Biochemist: How does a small protein cover a patch of leucines ringed by arginines, burying greasy surface while accommodating positive charge? That is the problem at this mostly helical site on a DUF4279 domain-containing protein from Spirochaetia.

The target is: MSNRVTTGWAILTVSGQELHPEDVTRILGVEPDRIIPRDAWGKGIWQINSRPAGNEPIEEHVKDLLRRLAPVRRSLRQLAREHEVLVSCVMDAGDESDAYFELDSRYLLLAGAIGARMQFRFHARFMEE

The starting minibinder, 63 residues long, is: PSDEQQRAFDRLMVELRALYKRFREAAGNSEEFNALYKEASEVLEQIAAIGMDGEAFQELLNE

Computed backbone of the complex, before any changes:
Amino acid sequence: MSNRVTTGWAILTVSGQELHPEDVTRILGVEPDRIIPRDAWGKGIWQINSRPAGNEPIEEHVKDLLRRLAPVRRSLRQLAREHEVLVSCVMDAGDESDAYFELDSRYLLLAGAIGARMQFRFHARFMEE
Amino acid sequence: PSDEQQRAFDRLMVELRALYKRFREAAGNSEEFNALYKEASEVLEQIAAIGMDGEAFQELLNE
Repeated sequence: MSNRVTTGWAILTVSGQELHPEDVTRILGVEPDRIIPRDAWGKGIWQINSRPAGNEPIEEHVKDLLRRLAPVRRSLRQLAREHEVLVSCVMDAGDESDAYFELDSRYLLLAGAIGARMQFRFHARFMEE
Repeated sequence: PSDEQQRAFDRLMVELRALYKRFREAAGNSEEFNALYKEASEVLEQIAAIGMDGEAFQELLNE
């Protein structure tokens, strides 16, 4: 337990070249934390952040997103057929050589059921190293 | 849900729970994990096919 990563957050992103983020808000009935409108140079982006504190295990962040999105799971799955749906887990491993995290298989299964890919990013801080 | 749907759901949930328990045991073996994940996903699709995936979500999230 001493090496488990406990610093992080999770982000659900819907993105696509043909994505109008305001349509995602309307379809899901969920207000985003961030949007980037599509233009000639980039795809549209709609994002929500997990709400647990940054010192909560990543599993709690993923669970938070899944709980909030469970009522709109079928709409999300439909969006995933036309756009990318991604759950990004961002974690700070510090300088631990054997840091780890845990994510219950239930949450992997449910993320797949809403059409999401999962991405895990460990940040090695550019410490005073 | 009908009685038949409920019985089917109960059977499928027993199977699903058994499969994801085995995930935990297979975490260090990617080939076994992928096979179990695929099998569990197929069970969840069967639950969705009878219209009870919302109930499955609630049970798994509240477990």

Structural biologist: Every structure and binding outcome here is a computed prediction, not a measurement. Each candidate is compared with the reference, meaning the best design so far.

Biochemist: Does F57Y, in the binder's third helix, tend to improve or spoil binding?

Structural biologist: It is predicted to spoil it. Binder F57 lies against target A70, R73, L110, A113 and I114, whereas the tyrosine candidate cannot be placed reliably. The added hydroxyl may be costly to bury in such a largely nonpolar spot.

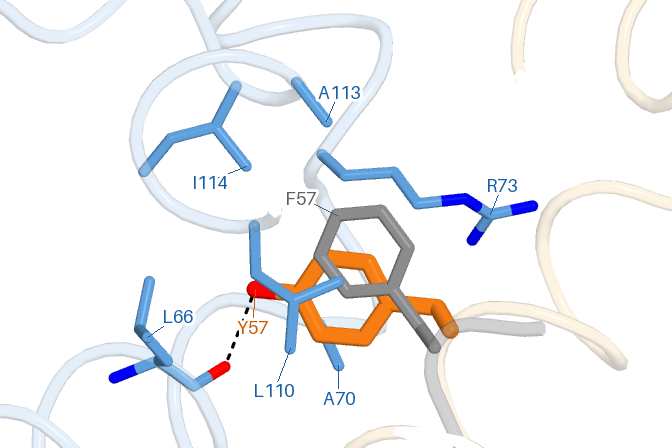
F57Y beside target L66, A70, R73, L110, A113 and I114, with the old side chain gray, the new one orange and target residues blue. The close-ups each come from a single predicted structure, whose polar contacts are dashed; the text goes by what most predictions agree on, which may be fewer bonds.

Biochemist: Good or bad for binding: Y20T/R24K, in the first helix?

Structural biologist: Neither, by prediction, so the reference stands. Threonine keeps the tyrosine's contact with target R106 but loses the backbone hydrogen bond to target S105. Binder R24 only grazes target D104, and lysine finds no lasting partner. The aromatic ring at position 20 seems dispensable, at least in this pairing.

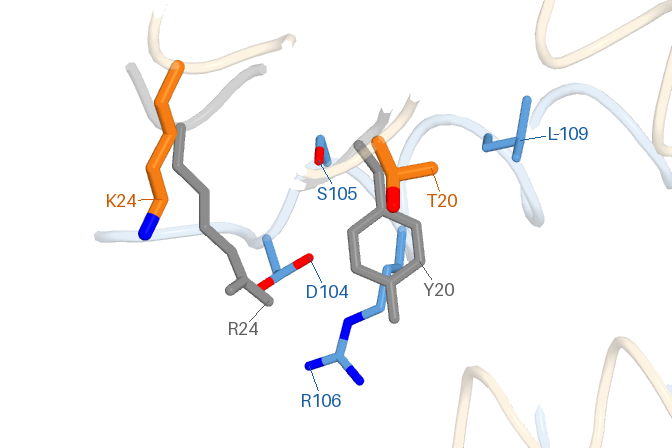
Y20T/R24K with target D104, S105, R106 and L109.

Biochemist: Would F33W, in the second helix, strengthen the binder's grip?

Structural biologist: No, modelled binding stays roughly where it is, and the edit is left behind. Tryptophan rests on target L108, which phenylalanine hardly reaches, but binder E63 loses its backbone hydrogen bond to target R106. The changes may offset each other, or both may matter little.

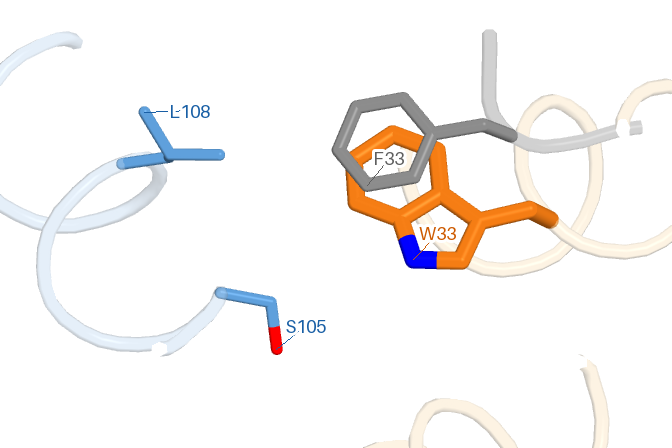
F33W with target S105 and L108.

Biochemist: Does F57W disrupt association with the target?

Structural biologist: No, it is predicted to promote association, and this candidate becomes the reference. Tryptophan keeps target A70, R73, L110 and I114 and trades A113 for L66, although binder E63 loses its backbone hydrogen bond here too. I infer that the broader ring system spans this nonpolar surface better, while tyrosine extends the ring only by a polar tip.

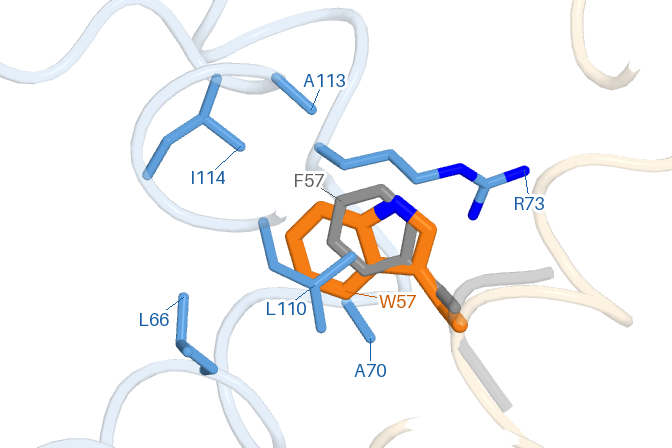
F57W with target L66, A70, R73, L110, A113 and I114.

Biochemist: Is L16F, in the first helix, a gain-of-affinity edit?

Structural biologist: No, it reduces predicted affinity. Phenylalanine presses on target L109, which leucine only brushes in the reference. Binder A48 and D53 gain contacts with target R74 and R73, respectively, while binder L60 stops packing against target R106. The bulkier ring may shift how the binder sits, but the contacts alone don't explain the loss.

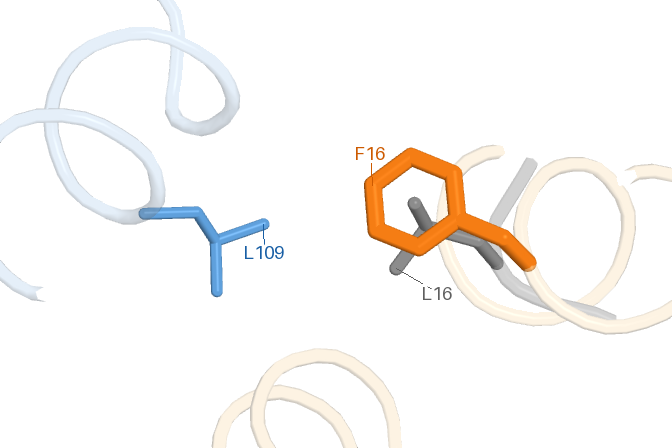
L16F with target L109.

Biochemist: Does the D53Y candidate bind more tightly than the reference?

Structural biologist: No, computed binding is far weaker. Binder D53, in the third helix, forms salt bridges with target R73 and R74. With tyrosine there is no trustworthy bound arrangement, plausibly because a bulky neutral ring cannot replace a carboxylate beside these arginines.

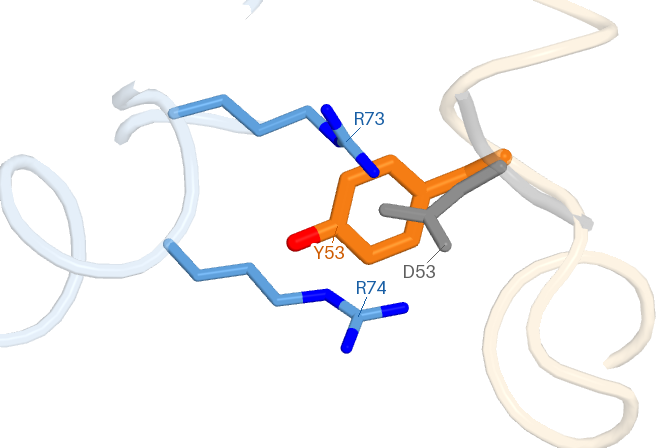
D53Y laid onto the reference's pose, with target R73 and R74.

Biochemist: Could you tell me whether Y20D improves or spoils binding?

Structural biologist: It spoils predicted binding badly. Aspartate makes a hydrogen bond to target S105 but gives up the tyrosine's packing against target R106. An acid near arginine sounds attractive, yet a partly buried carboxylate has to shed water, and no salt bridge appears here to repay that cost. That could be why neutral threonine is tolerated and aspartate is not.

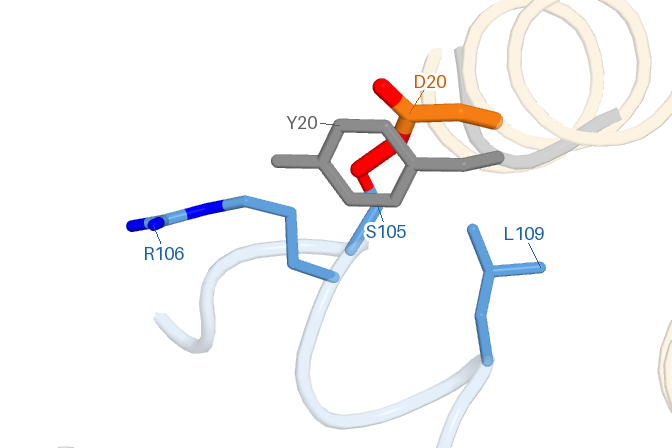
Y20D, with the old binder laid onto the new pose, beside target S105, R106 and L109.

Biochemist: Is Y20L/A48E good or bad for binding?

Structural biologist: Good, the prediction says, and both edits enter the reference. Where tyrosine leans only on target R106, binder L20 fits against S105, R106 and L109, with a backbone hydrogen bond to S105. In the second helix, A48 scarcely meets target R74, while E48 lies along it and forms a salt bridge.

Elsewhere, binder R24 pairs with target D104 but also approaches the like-charged R106, and binder Y37 loses its packing and hydrogen bond with target L108. Both edits make chemical sense, but they arrive together, so neither can take the credit alone.

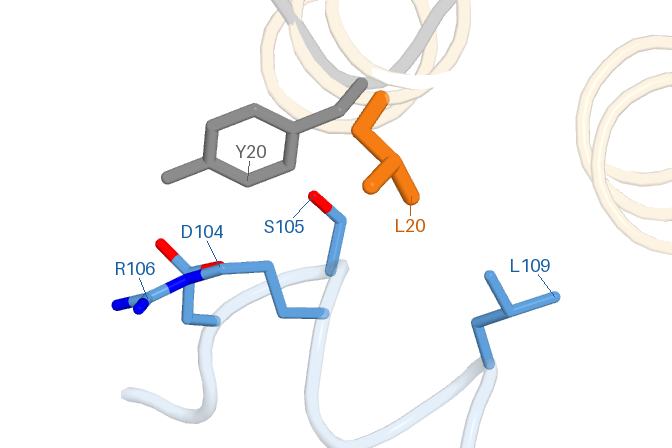
The Y20L edit with target D104, S105, R106 and L109.

Biochemist: Would D53Q strengthen the hold on the target?

Structural biologist: No, it weakens the modelled hold. Glutamine merely skims target R73 and A113, and the aspartate's salt bridges to R73 and R74 are gone. Binder E45 and E48 pick up salt bridges to target R77 and R73, respectively, though E48 loses its packing on R74. Those new pairings apparently cannot replace the charge at position 53.

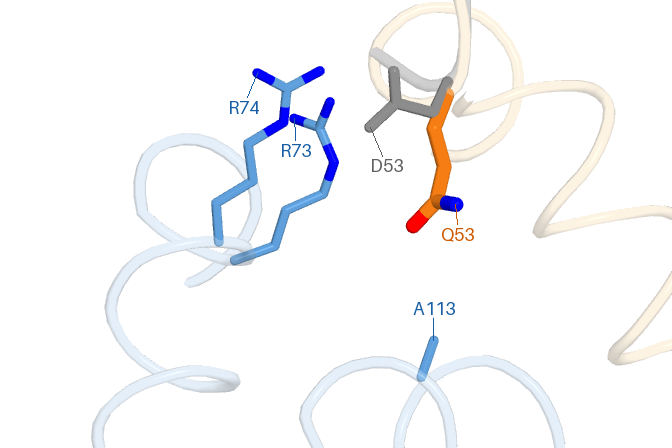
D53Q with target R73, R74 and A113.

Biochemist: Does D53W disrupt the association?

Structural biologist: Yes, severe disruption is predicted. The carboxylate that pairs with target R73 and R74 is removed, and no dependable pose emerges. As with tyrosine, adding bulk while removing charge looks more damaging than swapping in a neutral amide.

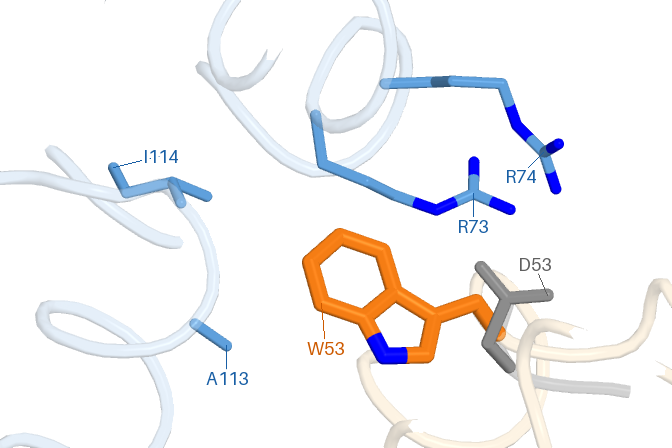
D53W with target R73, R74, A113 and I114.

Biochemist: Does F23M, in the first helix, bring a gain in affinity?

Structural biologist: Yes, predicted affinity improves, and the reference now carries it. Phenylalanine touches target S105 and L108, methionine keeps only S105, and binder L16 loses its packing on target L109. A flexible chain might settle more easily than a rigid ring, but the contacts don't account for the gain.

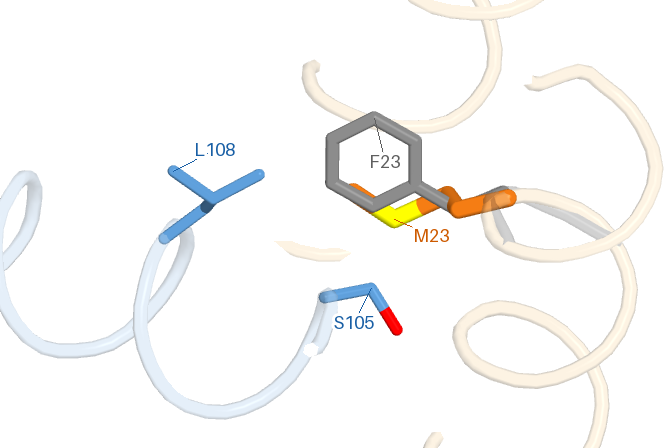
F23M with target S105 and L108.

Biochemist: Does the D53E candidate bind more tightly than this reference?

Structural biologist: No, binding is expected to be weaker. Glutamate retains the salt bridges to target R73 and R74 and even adds packing against R73, so lost contacts are not the explanation. Perhaps the extra methylene makes the geometry less comfortable, or the longer chain costs more to hold still.

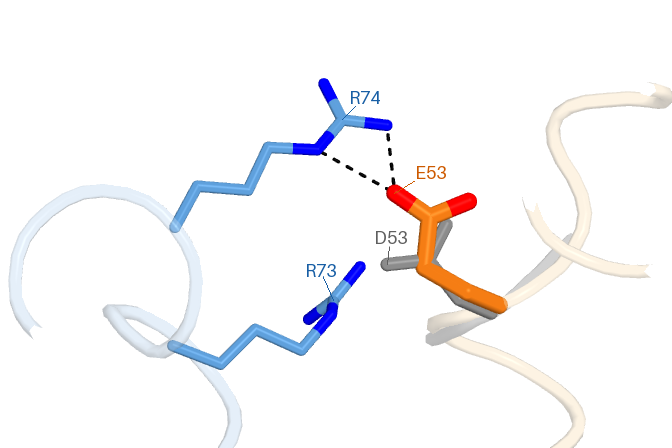
D53E with target R73 and R74.

Biochemist: Does E63D, at the binder's C-terminus, tend to improve or spoil binding?

Structural biologist: It seems to do neither in the prediction, so E63 stays. Glutamate rests against target R106, and the shorter aspartate barely reaches it. This contact, from beyond the end of the last helix, probably contributes little.

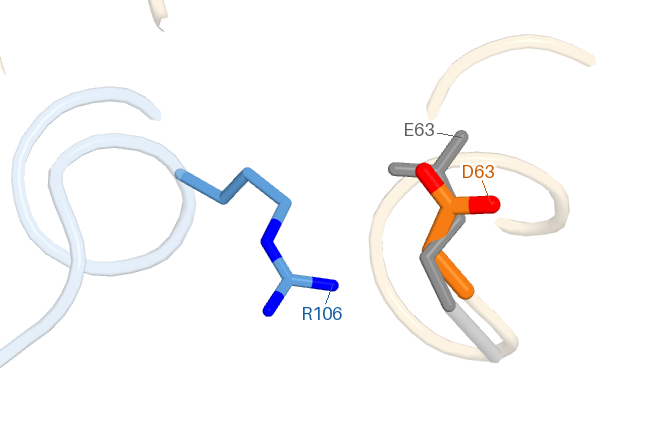
E63D with target R106.

Biochemist: Good or bad for binding: L60W, in the third helix?

Structural biologist: Bad, as modelled. Leucine sits against target R106 and L110. Tryptophan keeps those, adds target L109, and moves the backbone hydrogen bond from R106 to Y107. Binder Y37 regains target L108, and binder L61 reaches target K63.

In the binder's first helix, however, L20 loses its hydrogen bond to target S105 and its packing on L109, and R24 loses its salt bridge to target D104. The large ring seems to win its contacts at that helix's expense.

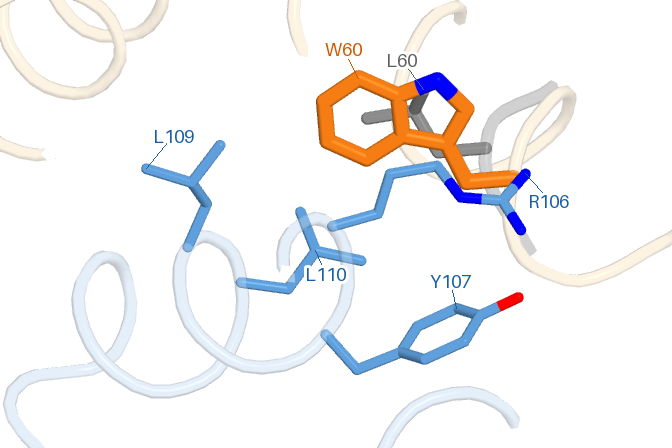
L60W with target R106, Y107, L109 and L110.

Biochemist: Would L20Y/E48D tighten the grip?

Structural biologist: No, it loosens the predicted grip. Tyrosine keeps the backbone hydrogen bond to target S105 and the contact with R106, but lacks leucine's packing on S105 and L109. Aspartate still forms a salt bridge with target R74 without lying along it. Binder M23 and Y37 gain contacts with target L109 and L108, respectively, apparently too little to compensate. Either edit, or both, could be responsible.

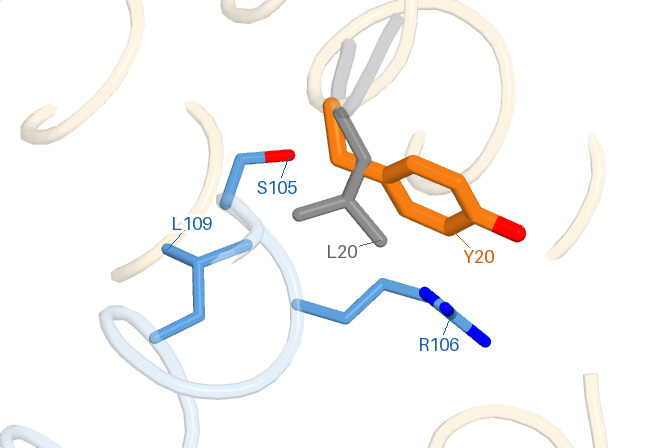
The L20Y edit with target S105, R106 and L109.

Biochemist: Does L60H/L61F disrupt association with the target?

Structural biologist: Yes, computed association suffers greatly, and the binder's placement becomes uncertain. In the reference, L60 covers target R106 and L110, while L61 nestles among target L66, R67, Y107 and L110. They also make backbone hydrogen bonds to R106 and R67, respectively. Histidine may be too polar or phenylalanine too bulky, but this candidate cannot separate the effects.

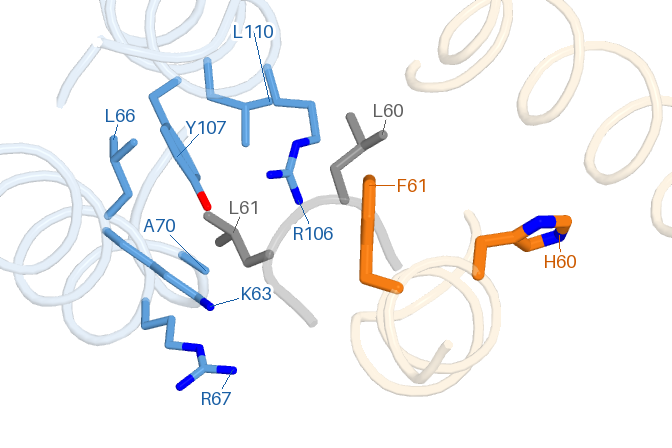
L60H/L61F laid onto the reference's pose, with target K63, L66, R67, A70, R106, Y107 and L110.

Biochemist: Is A40D/G54Q a gain-of-affinity pair?

Structural biologist: No, predicted affinity falls sharply, with no convincing bound pose. Binder A40, in the second helix, sits against target L109, and G54, in the third, just brushes target R73. Aspartate could force a charge against leucine, and glutamine could crowd a close approach, though neither is tested alone.

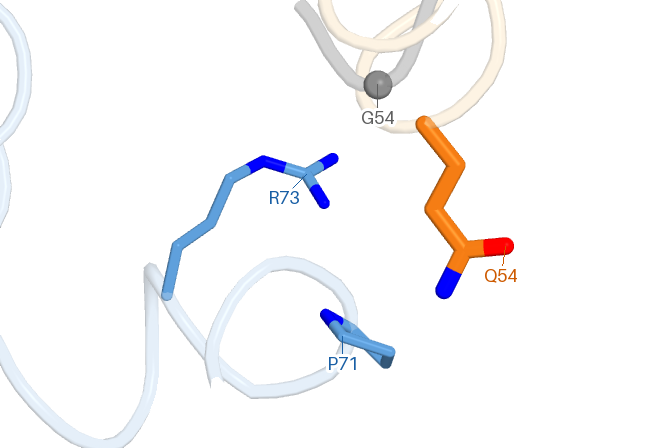
The G54Q edit laid onto the reference's pose, with target P71 and R73.

Biochemist: Which design comes out best overall?

Structural biologist: The one carrying Y20L/F23M/A48E/F57W, which is predicted to bind far better than the starting design, with a confidently modelled interface.

Its sequence is: PSDEQQRAFDRLMVELRALLKRMREAAGNSEEFNALYKEASEVLEQIEAIGMDGEAWQELLNE

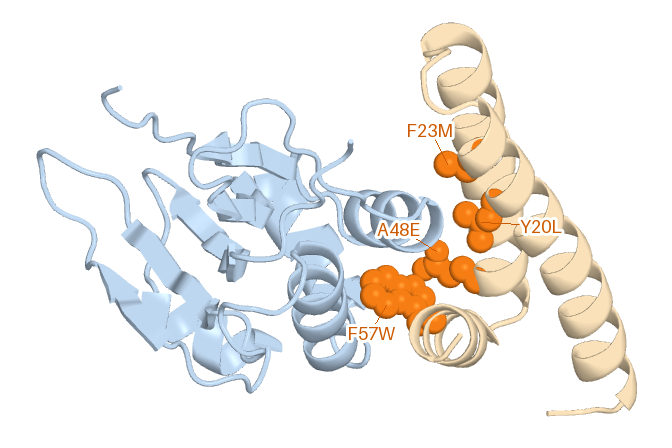
The whole final complex, with the target pale blue, the binder pale orange and the side chains that differ from the start as orange spheres.

Biochemist: So what does this target want from a binder?

Structural biologist: The predictions favor a nonpolar centre with well-placed acids at its edge. On the binder's third helix, W57, L60 and L61 cover the surface around target L66 and L110. Tryptophan is preferred at 57, while the leucines outperform the replacements tried. On the second helix, Y37, the small A40 and L44 meet target L109. On the first, L20 and M23 supply nonaromatic hydrophobic chains beside target S105, and R24 pairs with target D104.

Target R73 and R74 call for aspartate at binder position 53, where even glutamate falls short. Glutamate at 48 also engages R74, though it is favored only as tested, together with L20.

The predictions argue against neutral and especially aromatic residues at binder position 53, tyrosine at 57, aspartate at 20, and the larger rings tried at 16 and 60, as well as the pairs L60H/L61F and A40D/G54Q. Extra contacts or extra negative charge are not enough on this arginine-rich site: each side chain has to suit its own spot without unsettling the rest of the interface.